# Mutating a minibinder against a Streptomyces phosphohistidine phosphatase

Target, phosphohistidine phosphatase from Streptomyces: MSVDVPRSIVLLRHAKADWPQVADHERPLADRGRQEAPLAGEWIAAQGLSPQRTLCSTATRTRETWKLVVQHLPHRPKTVYEERLYEAPPGQIIEVVNETPDEVRDLLVIGHNPGMQAVADLVAGSAQEEARARLERGFPTAAVAVLRFSGPWKSVEPGSAELTAFWTPHS

Starting binder: MTEEELNEELRKKIERILEYYEEWMEEVAEKRGEDSGMYKYLEKEYNELKAYYLEFLAFIEAGGYAEGFDVDKLEDFDAT

In silico complex, binder last:
């Protein structure tokens, strides 16, 4: 793999979930979440991003978000359902990301807060000013952060990437 | 699951999130200072979640069940 291959980490917080009388891991999407999740997929595609791999938390709400998002992507990525992303701290998310094969250029990660916001903040050594401002106002459900870096996936660490975009379904 | 089990599940989840914010705030304060935008954001989120948590505890102590509490508000925090 060439030294200067550009790569992207696309961080997606699951869409709004409901809480019927089930365990947290099994919470389904709420109606609003089902309406908003496709918008994230449309936005990702409009950015010219075509993930080759998706890391998706095992929780029902992340799986249901993924099912709705993937319909709008130009190509269906290889998908890994990863228990280590469920309620994960940022260091654990980075460790899972580091395992990504280097043939992958764009990686989609579907997970939970506070971890998604914390990873975006931690890994962004630099940021487009508007994206930083939005990230510091919150990371709502179905929001997307895009981090860009050059180099192998094992090089992803605190400060190693640029936050280039941040999107929310309601702004 | 039972109403009591759901109460416990929600209580534990909120407590884990509060601890996460405490640790994250400490790290941001050390590296960027308490005047940073990120610290101010986290402090606001923490205080609001703490108030929600205390309201929840009072609600279940009075005999309420999590399904009857405003769990949608919990999803509106950036911590779930």

All structures and binding outcomes here are computed predictions, not measurements.

## Y21I + W24L + R32Y + E75D

Q: How does this candidate compare with the starting binder, our first baseline?

A: The calculation strongly disfavors it. Binder Trp24 packed against target Pro114, Gln117 and Ala118, whereas leucine only grazes the surface. Tyr32 loses arginine's salt bridge to target Asp121, Ile21 makes no stable contact, and Asp75 keeps the bridge to target Arg27. The losses at 24 and 32 are plausible causes.

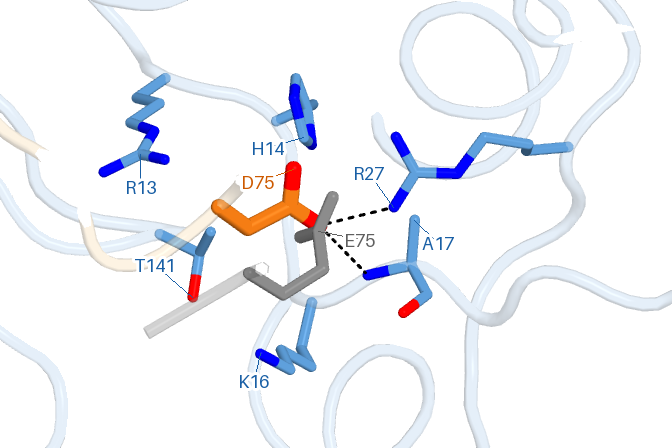
E75D near target Arg13, Ala17 and Arg27, with the old side chain gray, the new one orange and target residues blue. In every panel, a dashed line is a polar contact in that particular model; the discussion ignores those that don't recur across predictions.

## E9D + Y41M + L74I

Q: What follows from mutating each of the binder's helices?

A: This candidate is heavily disfavored, with no reliable pose to inspect. In the baseline, Glu9 hydrogen-bonds to the backbone of target Asp24, Tyr41 lies against target Gln117 and Glu136 to Gly138, and Leu74 brushes target Trp19. The responsible mutation cannot be identified.

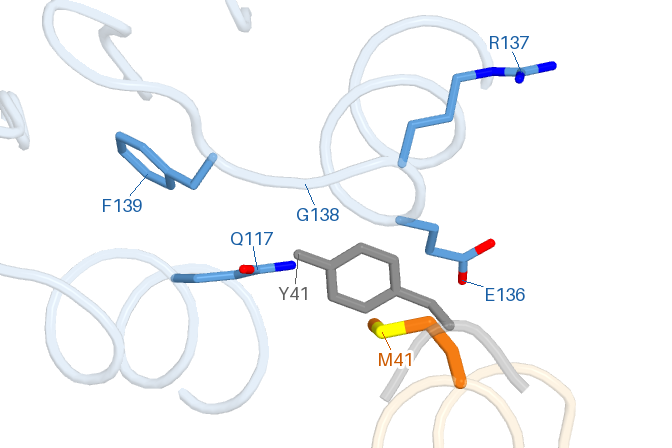
Y41M beside target Gln117, Glu136 and Arg137.

## R32A

Q: What happens when alanine replaces arginine in the first helix?

A: The calculation disfavors it. Binder Ala32 is short and uncharged, and the salt bridge to target Asp121 disappears. Since this is the only mutation, that charge pair probably matters.

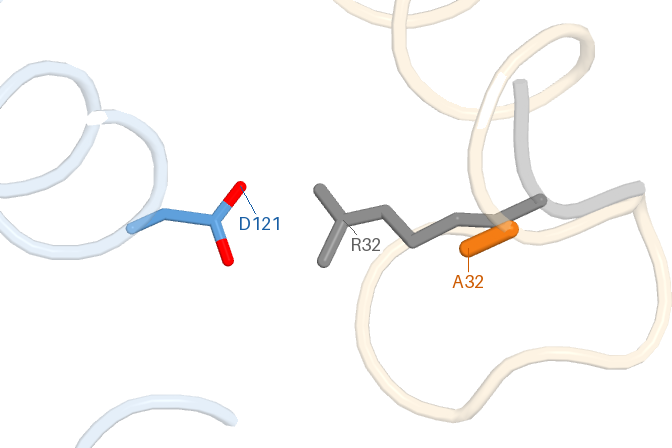
R32A opposite target Asp121.

## L10I + K13E + F77K + D78M

Q: How do mutations in the first helix and the tail fare together?

A: The calculation sees little difference, so the baseline stays. Binder Ile10 still packs on target Trp19. Glu13 trades salt bridges for like-charge proximity to target Asp24 and Glu87, but avoids lysine's possible repulsion from target Arg27 and Arg61. Lys77 loses contact, and Met78 gives up the bridge to target Arg13. New packing by binder Ile17 and Tyr21 on target Pro114 may compensate.

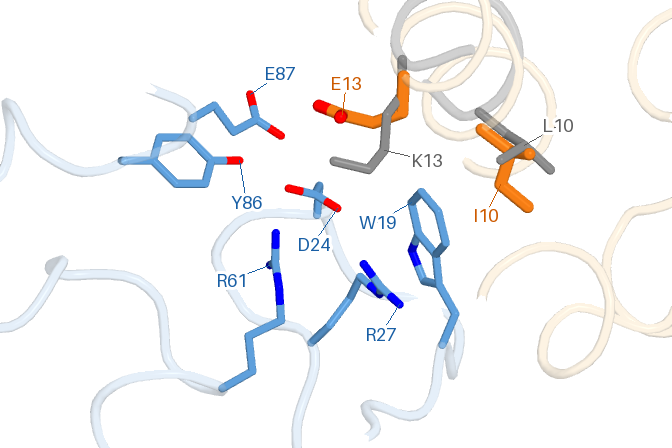
K13E + L10I around target Trp19, Asp24 and Glu87.

## K31R

Q: Does it matter which positive residue occupies binder position 31?

A: Arginine is favored by the calculation, and this candidate becomes the baseline. Lys31 had no lasting contact, while Arg31 forms a salt bridge with target Asp121 and packs on target Leu122. Its longer reach and broad charged tip probably suit this acidic spot.

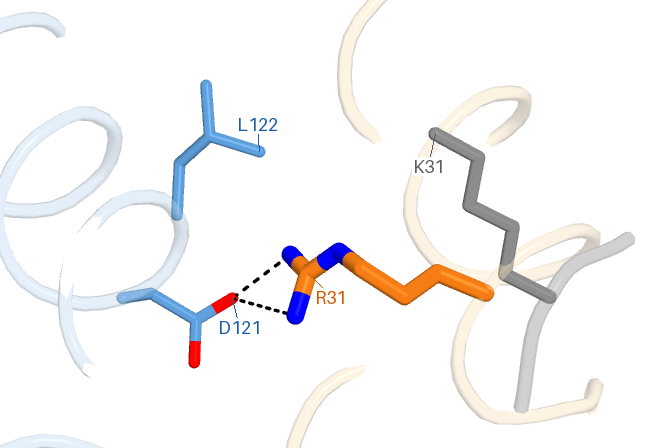
K31R beside target Asp121 and Leu122.

## Y20F + Y41N + D78N + T80I

Q: What comes of replacing two tyrosines and two tail residues?

A: The calculation favors the set, which is carried forward. Binder Phe20 loses tyrosine's hydrogen bonds to the target backbone but keeps packing on target Pro89, Pro90 and Pro114, adding Gly115 and Ala118. A nonpolar ring suits such a surface. Asn41 exchanges broad packing for a hydrogen bond to the backbone of target Glu136. Asn78 gives up the salt bridge to target Arg13 but hydrogen-bonds with target Asn113, Gln117 and the Phe139 backbone. Ile80 makes only light contact. No single mutation can take the credit.

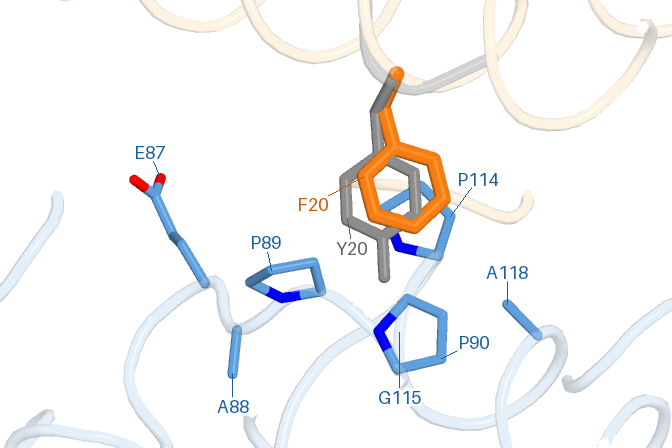
Y20F among target Pro89, Pro90, Pro114 and Ala118.

## A79M

Q: What does a longer side chain do in the tail?

A: The prediction hardly moves, and the baseline is kept. Binder Ala79 packed on target Pro114, while methionine only skims target Arg13 and Asn113. The extra length apparently finds nothing useful to fill.

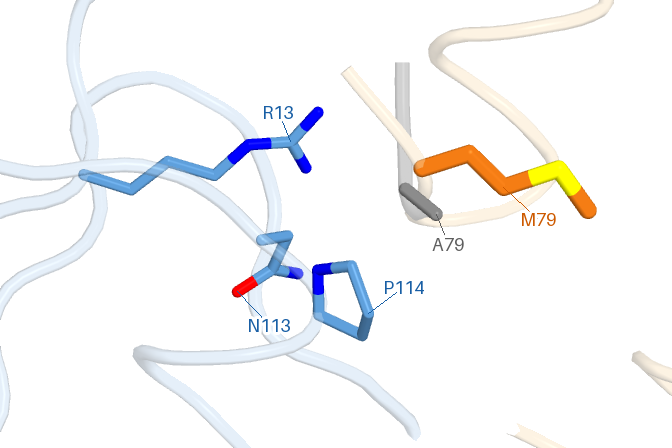
A79M near target Arg13, Asn113 and Pro114.

## E3D + E67S + V71Y

Q: How do mutations near target Trp19 and Gln21 fare?

A: They are favored together and form the new baseline. Binder Asp3 hydrogen-bonds to target Gln21, which glutamate only brushed, and the backbone of binder Thr2 joins in. Ser67 remains peripheral, and Tyr71 touches target Trp19 less than valine did. Better anchoring of the N-terminus may explain the gain.

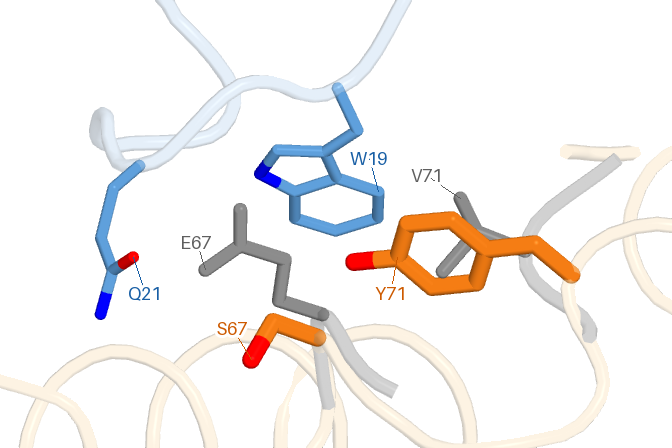
V71Y + E67S near target Trp19 and Gln21.

## L6E + F20Y + W24K + M38I

Q: What if four packing residues change, two of them to charged ones?

A: The calculation strongly disfavors this and yields no dependable pose. Binder Leu6 had packed on target Trp19, Phe20 and Trp24 around target Pro114, and Met38 on target Gln117, Asp121 and Glu136. Tyr20 was accommodated earlier, so the new charges are likelier suspects, though Ile38 may contribute.

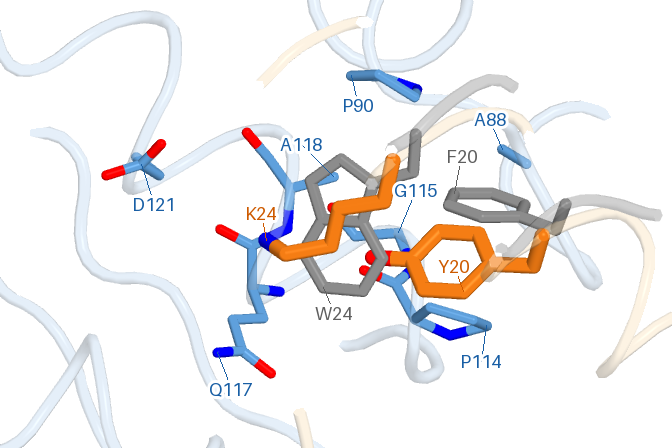
F20Y + W24K, laid onto the baseline's pose, near target Pro90, Pro114 and Ala118.

## K13L + W24K + M38L + N78D

Q: How does Lys24 fare in different company?

A: This candidate is strongly disfavored, and its pose differs. Binder Lys24 now bridges to target Glu87, far from tryptophan's old site, and Leu38 also moves to Glu87. Leu13 lacks lysine's salt bridges, while Asp78 pairs with target Lys16. Losing the tryptophan may help dislodge the binder.

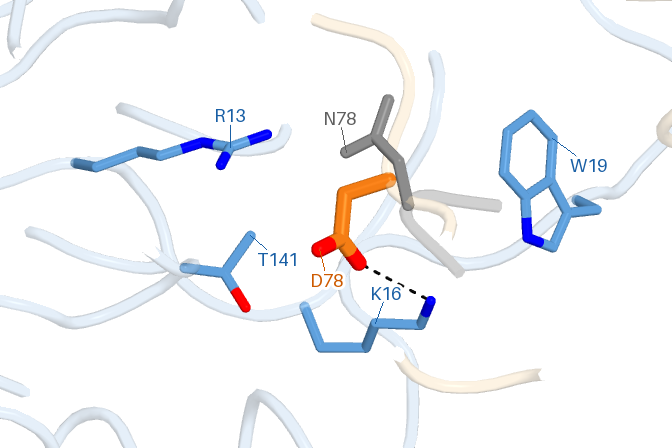
N78D near target Arg13, Lys16 and Thr141, with the old binder laid onto the new pose.

## L6F

Q: What does an aromatic ring do at binder position 6?

A: The calculation is essentially indifferent, so Leu6 stays. Both side chains pack on target Trp19 and Gln21, suggesting that either hydrophobic shape serves.

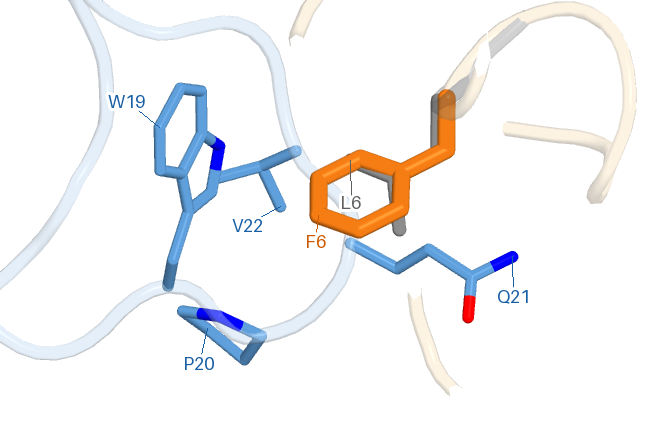
L6F beside target Trp19 and Gln21.

## R31V + M38R + A79T + I80E

Q: What if arginine moves from position 31 to 38 while the tail changes?

A: The result is disfavored. Binder Arg38 bridges to target Asp121 but lacks methionine's packing on target Gln117 and Glu136, and Val31 loses both Asp121 and Leu122. Thr79 shifts to target Gly138 and Pro140, and Glu80 grazes target Arg137. The new bridge seems not to repay the losses.

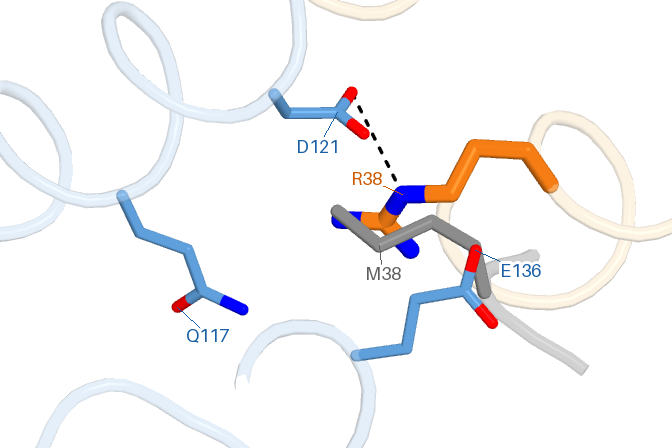
M38R near target Gln117, Asp121 and Glu136.

## F20V + Y21E + L74F + I80L

Q: What happens when neighboring aromatics become valine and glutamate, alongside two hydrophobic swaps?

A: The calculation disfavors this by a wide margin. Binder Val20 keeps target Pro89 and Pro114 but loses Pro90, Gly115 and Ala118, and Glu21 places a charge against Pro114. Phe74 still only brushes target Trp19, and Leu80's backbone bond shifts from target Arg27 to Arg13. Poorer coverage of the prolines is a likely cause.

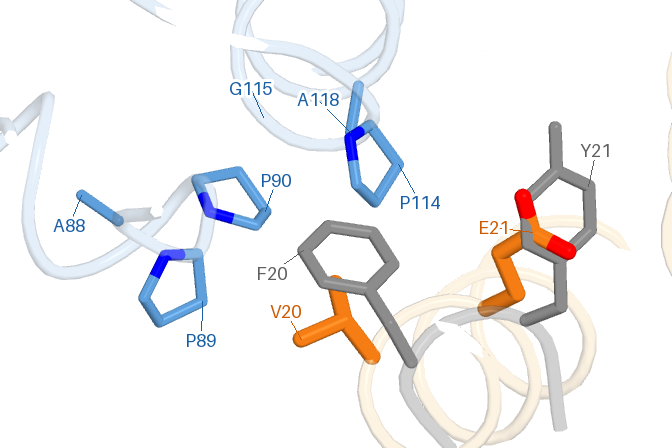
F20V + Y21E against target Pro89, Pro90 and Pro114.

## L10K + Y21W + R32E

Q: How does a charge reversal at position 32 fare with two other mutations?

A: It is disfavored by the calculation. Binder Lys10 and Trp21 keep their predecessors' packing on target Trp19 and Pro114, respectively. Glu32 replaces a salt bridge with likely repulsion from target Asp121 and Glu136, consistent with the R32A result.

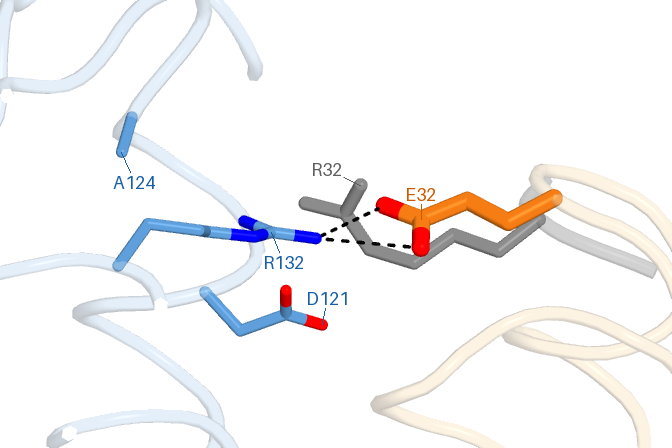
R32E near target Asp121 and Arg132.

## D3S + E27T + N41E

Q: What follows from these three polar swaps?

A: The calculation disfavors them. Binder Ser3 still hydrogen-bonds to target Gln21, and Thr27 loses only a faint touch on target Leu122. Glu41 lacks asparagine's hydrogen bonds to the backbone of target Glu136 and Arg137, perhaps because its carboxylate cannot donate them.

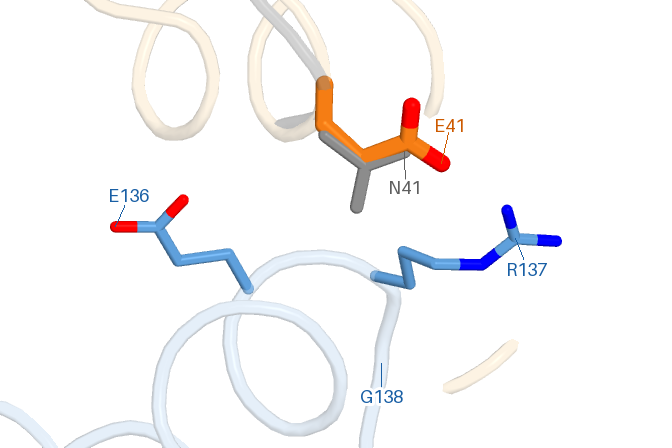
N41E beside target Glu136, Arg137 and Gly138.

## What the predictions favor

The best design carries E3D + Y20F + K31R + Y41N + E67S + V71Y + D78N + T80I. It has a confidently modelled interface and is strongly favored over the start.

Its sequence: MTDEELNEELRKKIERILEFYEEWMEEVAERRGEDSGMYKNLEKEYNELKAYYLEFLAFIEAGGYASGFDYDKLEDFNAI

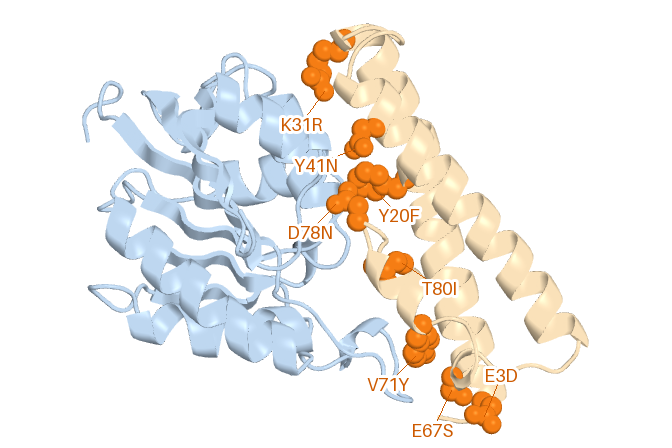
The final complex, with the target pale blue, the binder pale orange and side chains that differ from the start as orange spheres.

The predictions favor aromatics at binder positions 20 and 24, covering the target's surface around Pro114 and Ala118. Every candidate that removed either ring fared much worse, though always alongside other mutations. The clearest single-mutation evidence supports arginine at binder positions 31 and 32, facing target Asp121.

More tentatively, the calculation favors asparagine at binder positions 41 and 78 for hydrogen bonds, methionine at 38 for packing, and a short polar residue at 3 beside target Gln21. Leucine or phenylalanine at position 6 covers target Trp19, and position 79 gains nothing from methionine's bulk.

The changes to avoid, by these predictions, are small or charged replacements for the aromatics on the proline-rich patch, and loss or reversal of the positive charge facing target Asp121.